The binder covers a largely helical surface of an HTH gntR-type domain-containing protein, where small alanines and a tryptophan lie among positively charged lysine and arginine side chains. It is an 82-residue minibinder that meets this surface with two helices.

Target: MERRSELQSTLRIEDVPTVRAMVAQKLREAIMSGTLKPGQRLVERELCEMMGVSRPSIREALRALEADGLINMVPHRGPVVSTISLEEARQLYAARAVLEGFAGRECARLHDPEVARRIGEALTRLKAAAARQDLVGCLEAKTDFYGALIGGCRNAFIERMLRPLHDRIQLLRITSMSQPKRINKSLREVTAIWRAIQSGDADLAERCCVDHINAAAVAALDMIEKSSAAKEAAPTDD

Starting binder: MSLEESVERFFKRMRELQEELRESGDGGAAKEFRRFFEKAEERYDKALDAYFDDDEISEEEVKEILEETLEDAEELVERLLR

Predicted structure:
Amino acid sequence: MERRSELQSTLRIEDVPTVRAMVAQKLREAIMSGTLKPGQRLVERELCEMMGVSRPSIREALRALEADGLINMVPHRGPVVSTISLEEARQLYAARAVLEGFAGRECARLHDPEVARRIGEALTRLKAAAARQDLVGCLEAKTDFYGALIGGCRNAFIERMLRPLHDRIQLLRITSMSQPKRINKSLREVTAIWRAIQSGDADLAERCCVDHINAAAVAALDMIEKSSAAKEAAPTDD
Amino acid sequence: MSLEESVERFFKRMRELQEELRESGDGGAAKEFRRFFEKAEERYDKALDAYFDDDEISEEEVKEILEETLEDAEELVERLLR
Repeated sequence: MERRSELQSTLRIEDVPTVRAMVAQKLREAIMSGTLKPGQRLVERELCEMMGVSRPSIREALRALEADGLINMVPHRGPVVSTISLEEARQLYAARAVLEGFAGRECARLHDPEVARRIGEALTRLKAAAARQDLVGCLEAKTDFYGALIGGCRNAFIERMLRPLHDRIQLLRITSMSQPKRINKSLREVTAIWRAIQSGDADLAERCCVDHINAAAVAALDMIEKSSAAKEAAPTDD
Repeated sequence: MSLEESVERFFKRMRELQEELRESGDGGAAKEFRRFFEKAEERYDKALDAYFDDDEISEEEVKEILEETLEDAEELVERLLR
């Protein structure tokens, strides 16, 4: 009994974030916000200088991001912010349509006022950011919108399946939302989702989600094709 | 007040008014306000499009549309709750 108590005391871990965990979190935030763009090459020395940390800390953070699929270590070029192939994007959007359609249905069926409020708040921020043509603000508000939608369905398996898909898709959202017409169409689509959830109409909420994701897929696939054609002409990093 | 702040305030308040009517239990009133809200959003979308064309309307005119619409919304809700 005493030996077990001593072992528990010895093995206890205090919850203190490491420098490399903080570096990984900051880089993840920069990728998810669009500050570090898909396909952008990352220079380790520059990251060390900008973040004020050691080279081993940067390397460990980059490996953590590589494990999450957000960074690719490219031979002879080093770390690059991940992109998504045309075929991979088709598969991701098809999976999204099924899973998010169900999430929207469940949000409407459960009809929790707090979920509807969180979705509406994110939508209000998205409308405000769009009025400013603020791409970063739009991406942040979209992340909050989907987070509220996915969490609001109260299905841990749906949430676990969708989270990594959304991390990968965020890289495409940065590109597809850079155009004003895409932002405005997206606004109308997600407003329809919110209204369906707010009214408790599960069938309509599912349909609105699927329609939105299919429209997003068309835009994203078009952008991937255009990005492939323009690779040799892509601007270099400053 | 910036346009961003005006837009945020407007949509936040419109959502609050809609919730008040839903809590009242009067489905007819809630439907009427929902139609008003949808028309208000269409008017805002058109105003915002016209604002981005510098020859159409000013940022101040968009803000005026939001304020006038919110006043109309408040009056409508008062009537519907009575």

All structures and binding effects described here are computed, and none is measured. Each variant is built on the running best and compared with it. Residues numbered above 100 belong to the target, and the others named here belong to the binder.

## Variant 1: L3N/E8S

Problem: What do two small polar side chains do early in helix 1?

Solution: The calculation strongly disfavors them. L3 originally rests on A131, while E8 only grazes the target. The variant cannot be placed reliably, so lost nonpolar packing is only a possible cause.

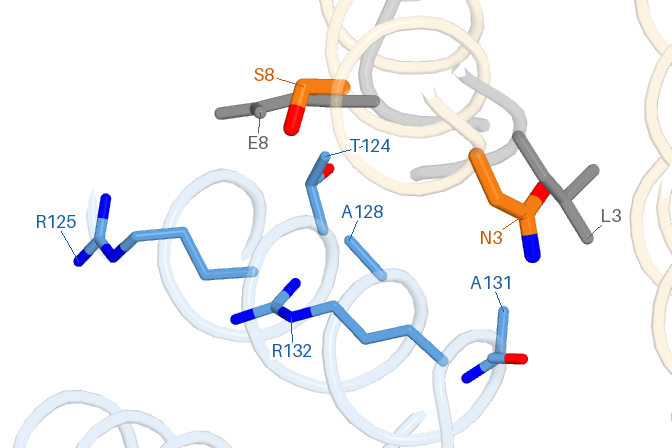
L3N/E8S near T124, A128 and A131, with old side chains gray, new ones orange and target residues blue. These views use one predicted model apiece and draw its polar contacts as dashes; some don't hold up in repeat predictions, and the text doesn't count them.

## Variant 2: E4I/F52Y

Problem: What if helix 1 loses a charge and helix 2 gains a hydroxyl?

Solution: Affinity is expected to fall sharply, and no dependable binding mode emerges. Isoleucine cannot keep E4's salt bridge to R132, and tyrosine adds polarity where F52 meets A131 and Q133. Either could be responsible.

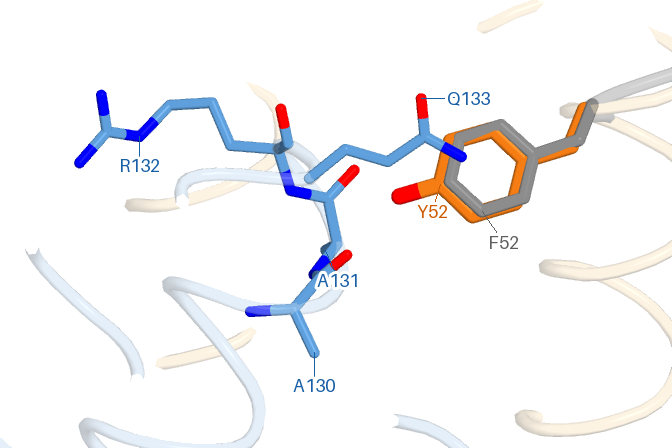
F52Y overlaid on the earlier pose, beside A131 and Q133.

## Variant 3: Q18F/E41W

Problem: Can an aromatic replace a polar residue on each helix?

Solution: This pair is predicted to be very damaging. The binder's placement becomes uncertain, perhaps because it gives up Q18's hydrogen bond to Q198 and E41's salt bridges to K127 and R195.

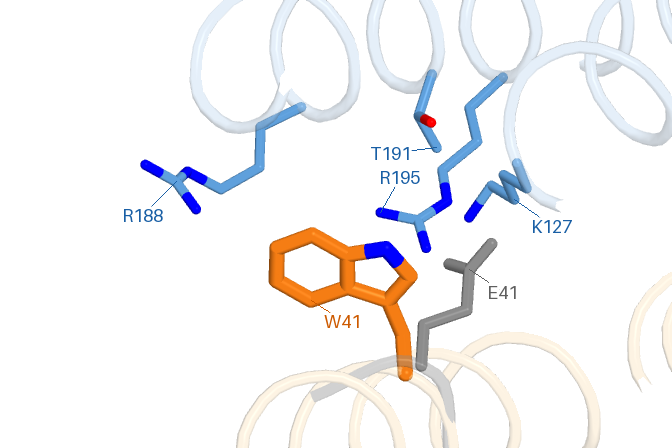
E41W overlaid on the earlier pose, near K127 and R195.

## Variant 4: V7M/E38Q

Problem: How does a longer residue 7 fare with a neutral residue 38?

Solution: The combination is heavily disfavored by the calculation, leaving no trustworthy complex. V7 lies against K127 and A128, and E38 against R195. Methionine may crowd valine's spot, though its effect is not isolated.

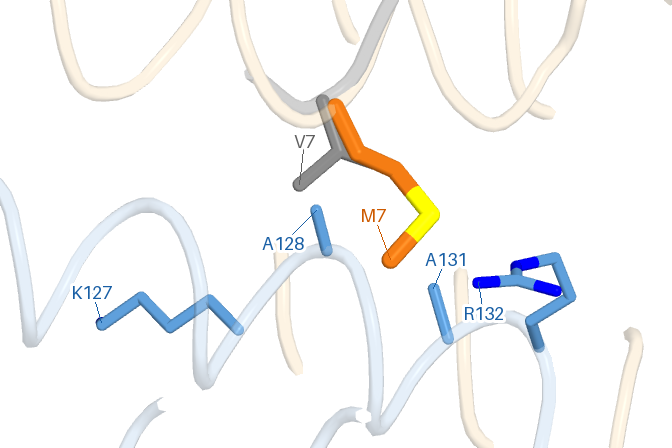
V7M overlaid on the earlier pose, beside K127 and A128.

## Variant 5: L3P/E41D

Problem: What follows from proline in helix 1 and a shorter acid in helix 2?

Solution: They are expected to reduce affinity greatly. Proline could disturb the helix where L3 meets A131, but without a credible structure, the cause remains open.

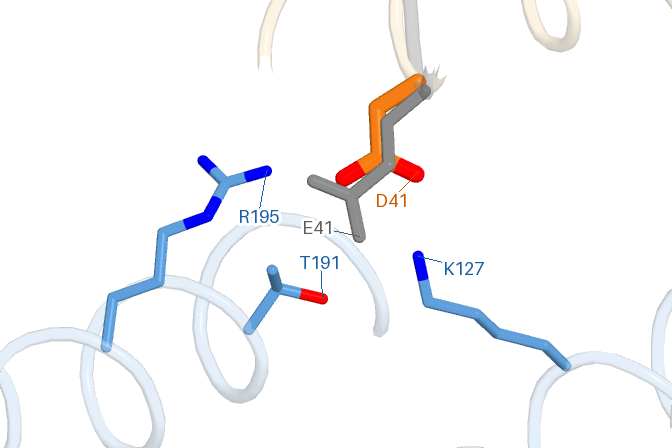
E41D overlaid on the earlier pose, near K127 and R195.

## Variant 6: R15Q/E38Q

Problem: What if glutamine replaces a charged residue on each helix?

Solution: The calculation favors this variant, which becomes the running best. Q15 keeps arginine's hydrogen bonds to T124 and the G120 backbone and still touches W194, but leaves E121. Q38 stays against R195. Contacts alone do not explain the gain, although E38Q's presence here casts suspicion on V7M in variant 4.

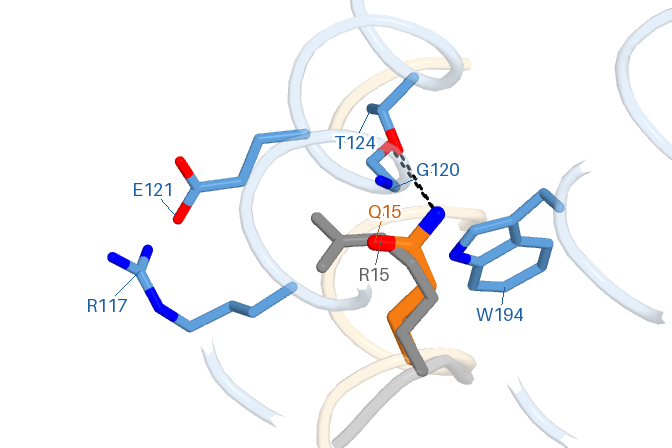
R15Q among G120, E121, T124 and W194.

## Variant 7: D45F

Problem: How does a ring compare with an acid at position 45 of helix 2?

Solution: D45F is expected to enhance affinity and is carried forward. Aspartate forms a salt bridge with R188, whereas phenylalanine spreads across K127, L187, R188 and T191. Covering their nonpolar portions probably outweighs the lost charge pair. The E41 salt bridge to K127, seen at the start, also reappears.

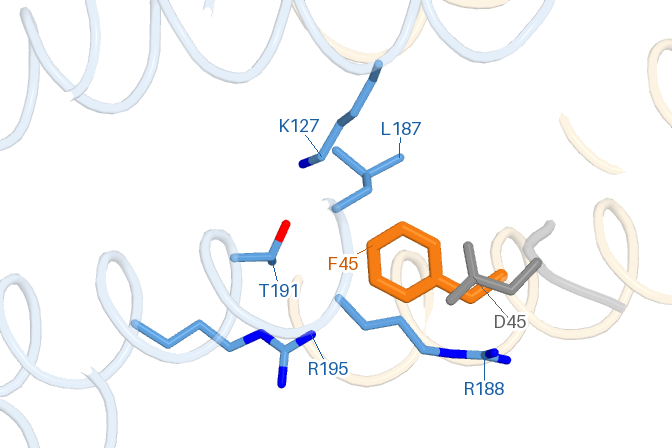
D45F among K127, L187, R188 and T191.

## Variant 8: F45M/F52W

Problem: Can other hydrophobic residues stand in for these helix 2 phenylalanines?

Solution: The exchange is predicted to be damaging. M45 retains L187 and R188 but loses K127 and T191, while W52 keeps A131 and Q133 but loses N184. Reduced packing at either position could account for it.

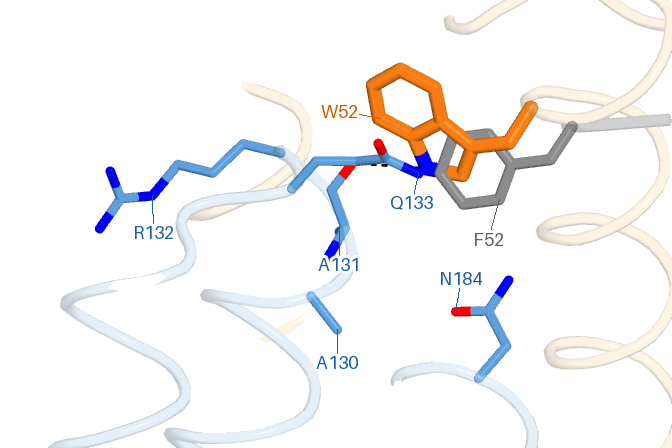
F52W near A131, Q133 and N184.

## Variant 9: E8Y/E41D

Problem: What does tyrosine in helix 1 do alongside the shorter acid in helix 2?

Solution: Together they are predicted to be advantageous, giving a new running best. Y8 settles onto T124 and A128, which E8 only brushed, and D41 preserves the salt bridges to K127 and R195. Elsewhere, R34 reaches Q198, and Q15 loses its hydrogen bond to T124. The added packing plausibly helps, but neither substitution is tested alone.

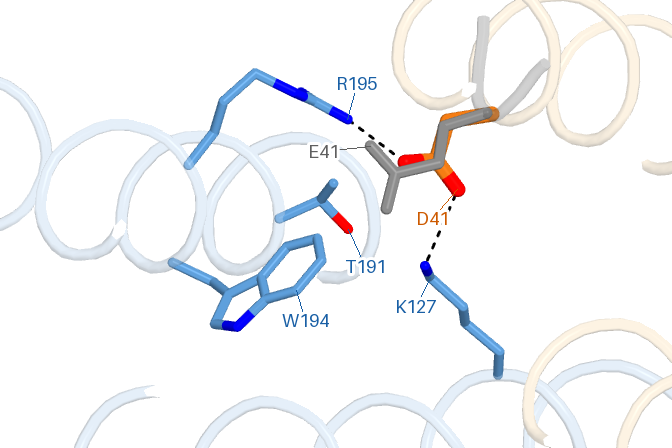
E41D beside K127 and R195.

## Variant 10: R22Q

Problem: Does helix 1 need arginine at position 22?

Solution: R22Q is predicted to be tolerated, without a gain, so the running best stands. Contact with P113 gives way to a glancing approach to Q198. New packing of Y8 on R125, E19 on R117 and L48 on A130 may compensate.

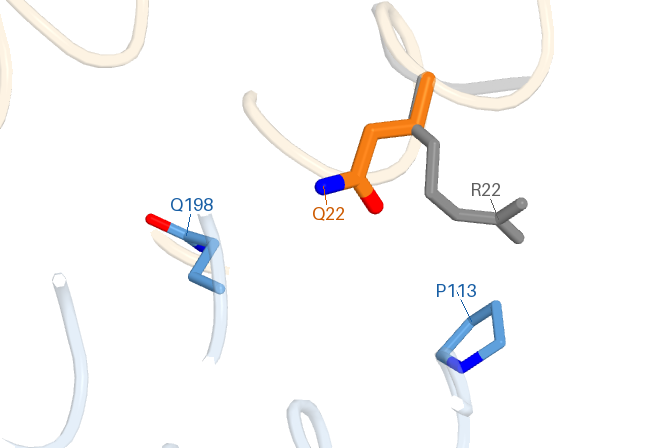
R22Q with P113 and Q198.

## Variant 11: K12S/R22Q

Problem: What if serine at position 12 accompanies that substitution?

Solution: Expected affinity hardly moves, and neither change is kept. Lysine and serine both merely skim T124, suggesting a peripheral position. Q22 again leaves P113, while E19 meets R117.

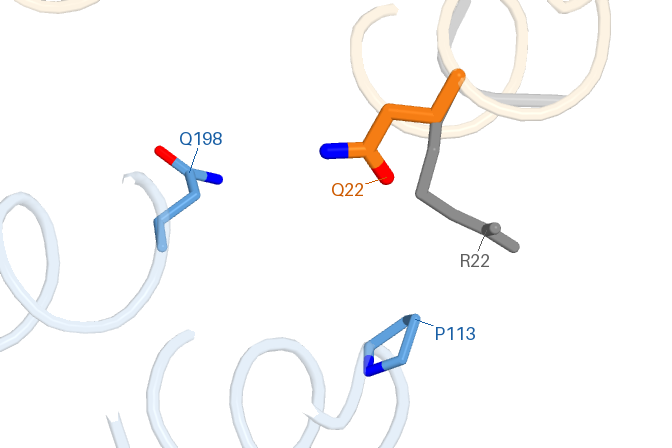
R22Q in this variant, near P113 and Q198.

## Variant 12: E4Q/Q38A

Problem: What comes of neutralizing residue 4 and trimming residue 38?

Solution: The calculation is indifferent, so the running best remains. Q4 still lies on A128 and R132, losing both the R132 salt bridge and a possible repulsion from D134, effects that may cancel. A38 still touches R195, to which F37 gains a backbone hydrogen bond.

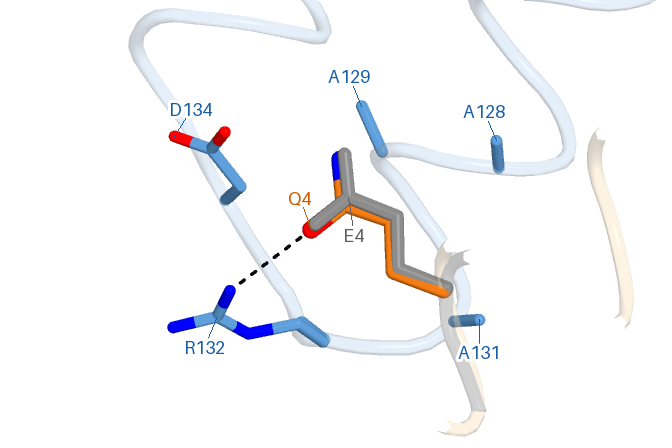
E4Q near A128, R132 and D134.

## Variant 13: L3F

Problem: Does a ring suit the start of helix 1?

Solution: L3F is predicted to be neutral and is not adopted. Phenylalanine rests on A131 as leucine does, finding no new partner. A backbone hydrogen bond between F37 and R195 appears without evident benefit.

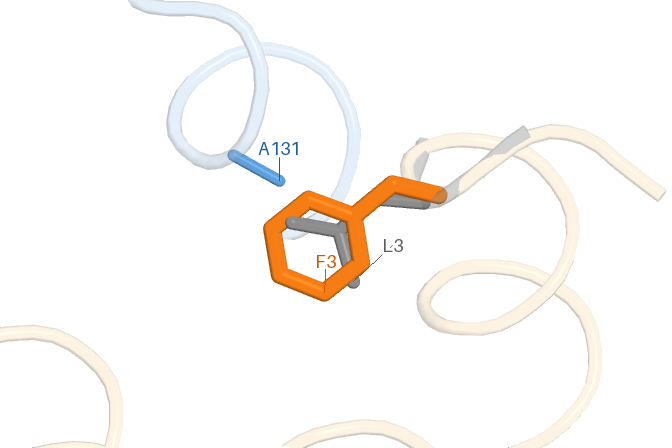
L3F beside A131.

## Variant 14: E4D/Y51F

Problem: How does the binder respond to a shorter acid and a missing hydroxyl?

Solution: The pair is expected to leave affinity about the same and is set aside. D4 keeps the R132 salt bridge but leaves A128. On helix 2, Y51 scarcely reaches A131, so F51 probably sacrifices little by lacking a steady contact.

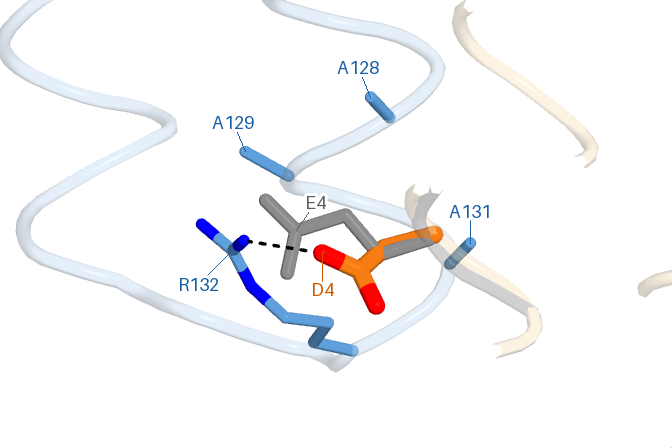
E4D near A128 and R132.

## Variant 15: F11M/F45L

Problem: Can nonaromatic side chains replace a ring on each helix?

Solution: This variant is disfavored by the calculation. M11 keeps T124 and K127 and adds L123, but L45 loses K127, T191 and a backbone hydrogen bond to R188. Q15 regains its bond to T124, while Q18 loses its bond to Q198 and R22 leaves P113. The shrunken footprint at position 45 echoes variant 8 and may contribute.

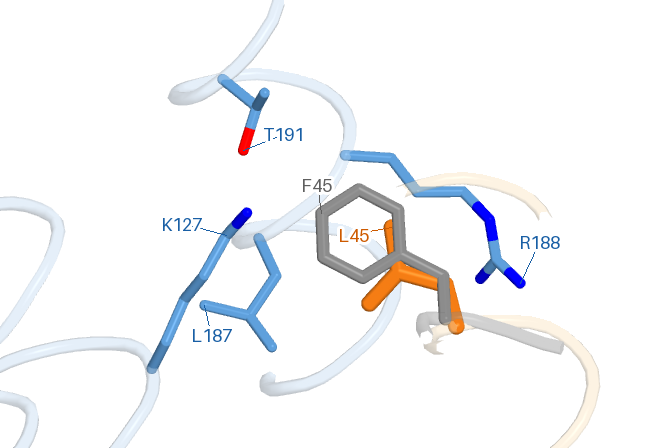
F45L among K127, L187, R188 and T191.

## Variant 16: F11Y/D49P

Problem: What happens with tyrosine in helix 1 and proline in helix 2?

Solution: Severe damage to binding is predicted. Y11 preserves the packing on T124 and K127. P49 touches N184 but lacks aspartate's hydrogen bond to it and salt bridge to R188. Proline can also distort a helix, making it the likelier cause.

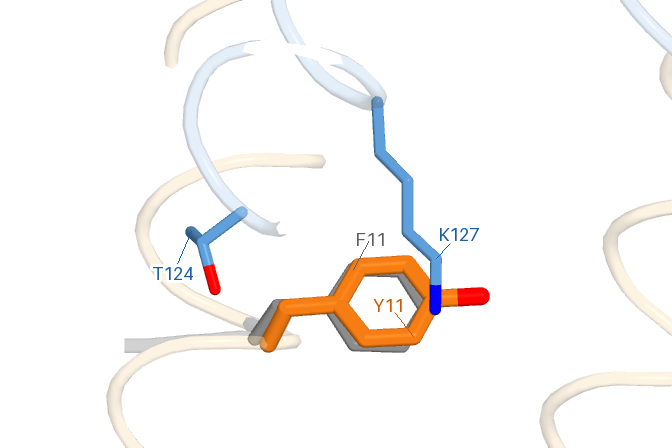
F11Y beside T124 and K127.

## Variant 17: F45H

Problem: Will a different ring serve at position 45?

Solution: F45H is expected to reduce affinity drastically, and no convincing complex is obtained. Smaller and more polar, histidine presumably covers K127, L187, R188 and T191 poorly. This single substitution isolates the position's importance.

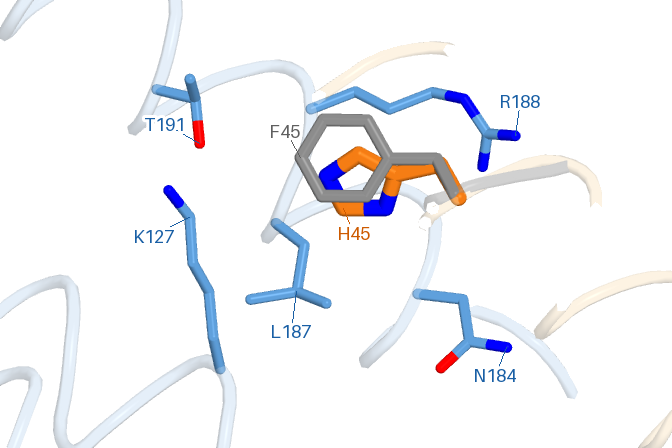
F45H overlaid on the earlier pose, among K127, L187, R188 and T191.

## Variant 18: Q18W/D41Q

Problem: How does a bulky residue 18 combine with an uncharged residue 41?

Solution: The calculation disfavors this by a wide margin, leaving the binder's position unresolved. Glutamine cannot form D41's salt bridges, and tryptophan may disrupt the hydrogen bond to Q198. As in variant 3, the effects cannot be separated.

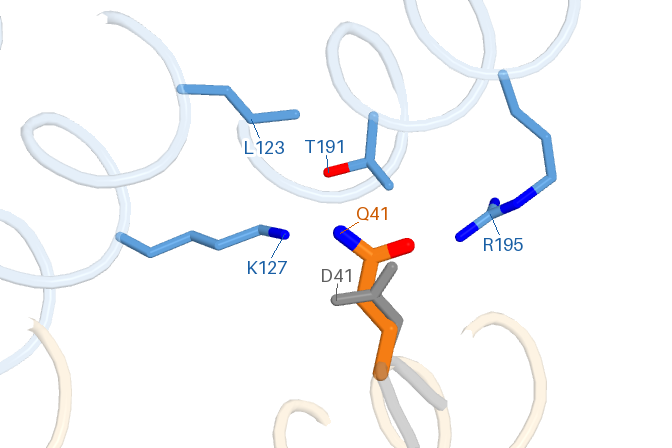
D41Q overlaid on the earlier pose, near K127 and R195.

## What the target wants

The overall best is variant 9, which carries E8Y/R15Q/E38Q/E41D/D45F and is strongly favored over the start by the calculation.

Final binder: MSLEESVYRFFKRMQELQEELRESGDGGAAKEFRRFFQKADERYFKALDAYFDDDEISEEEVKEILEETLEDAEELVERLLR

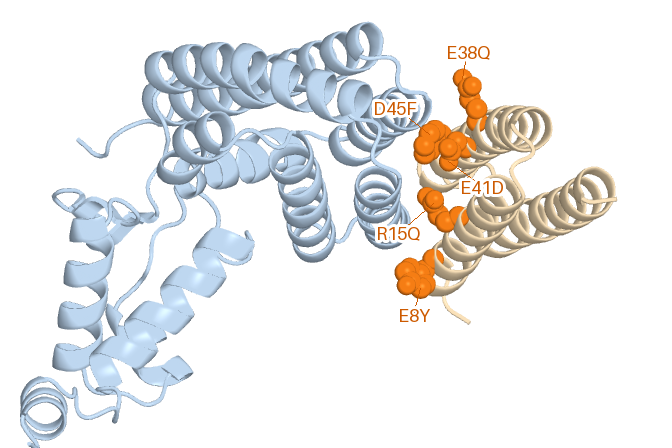
The final complex, with the target pale blue, the binder pale orange and the substituted side chains as orange spheres.

The predictions most clearly favor phenylalanine at binder position 45, spanning K127, L187, R188 and T191. Around it, the preferred design has acids at 41 and 49, paired with K127, R195 and R188, and glutamines at 15 and 18, facing W194 and Q198. Hydrophobic or aromatic residues at 3, 7, 8, 11, 48 and 52 cover the stretch from T124 to Q133, while F37 rests on W194. Much of this evidence comes from paired substitutions.

Positions 12, 22, 38 and 51 appear permissive, and position 4 accepts either acid or glutamine. The predictions argue against replacing F45, introducing proline into the contacting helices, or combining an aromatic at 18 with loss of the negative charge at 41.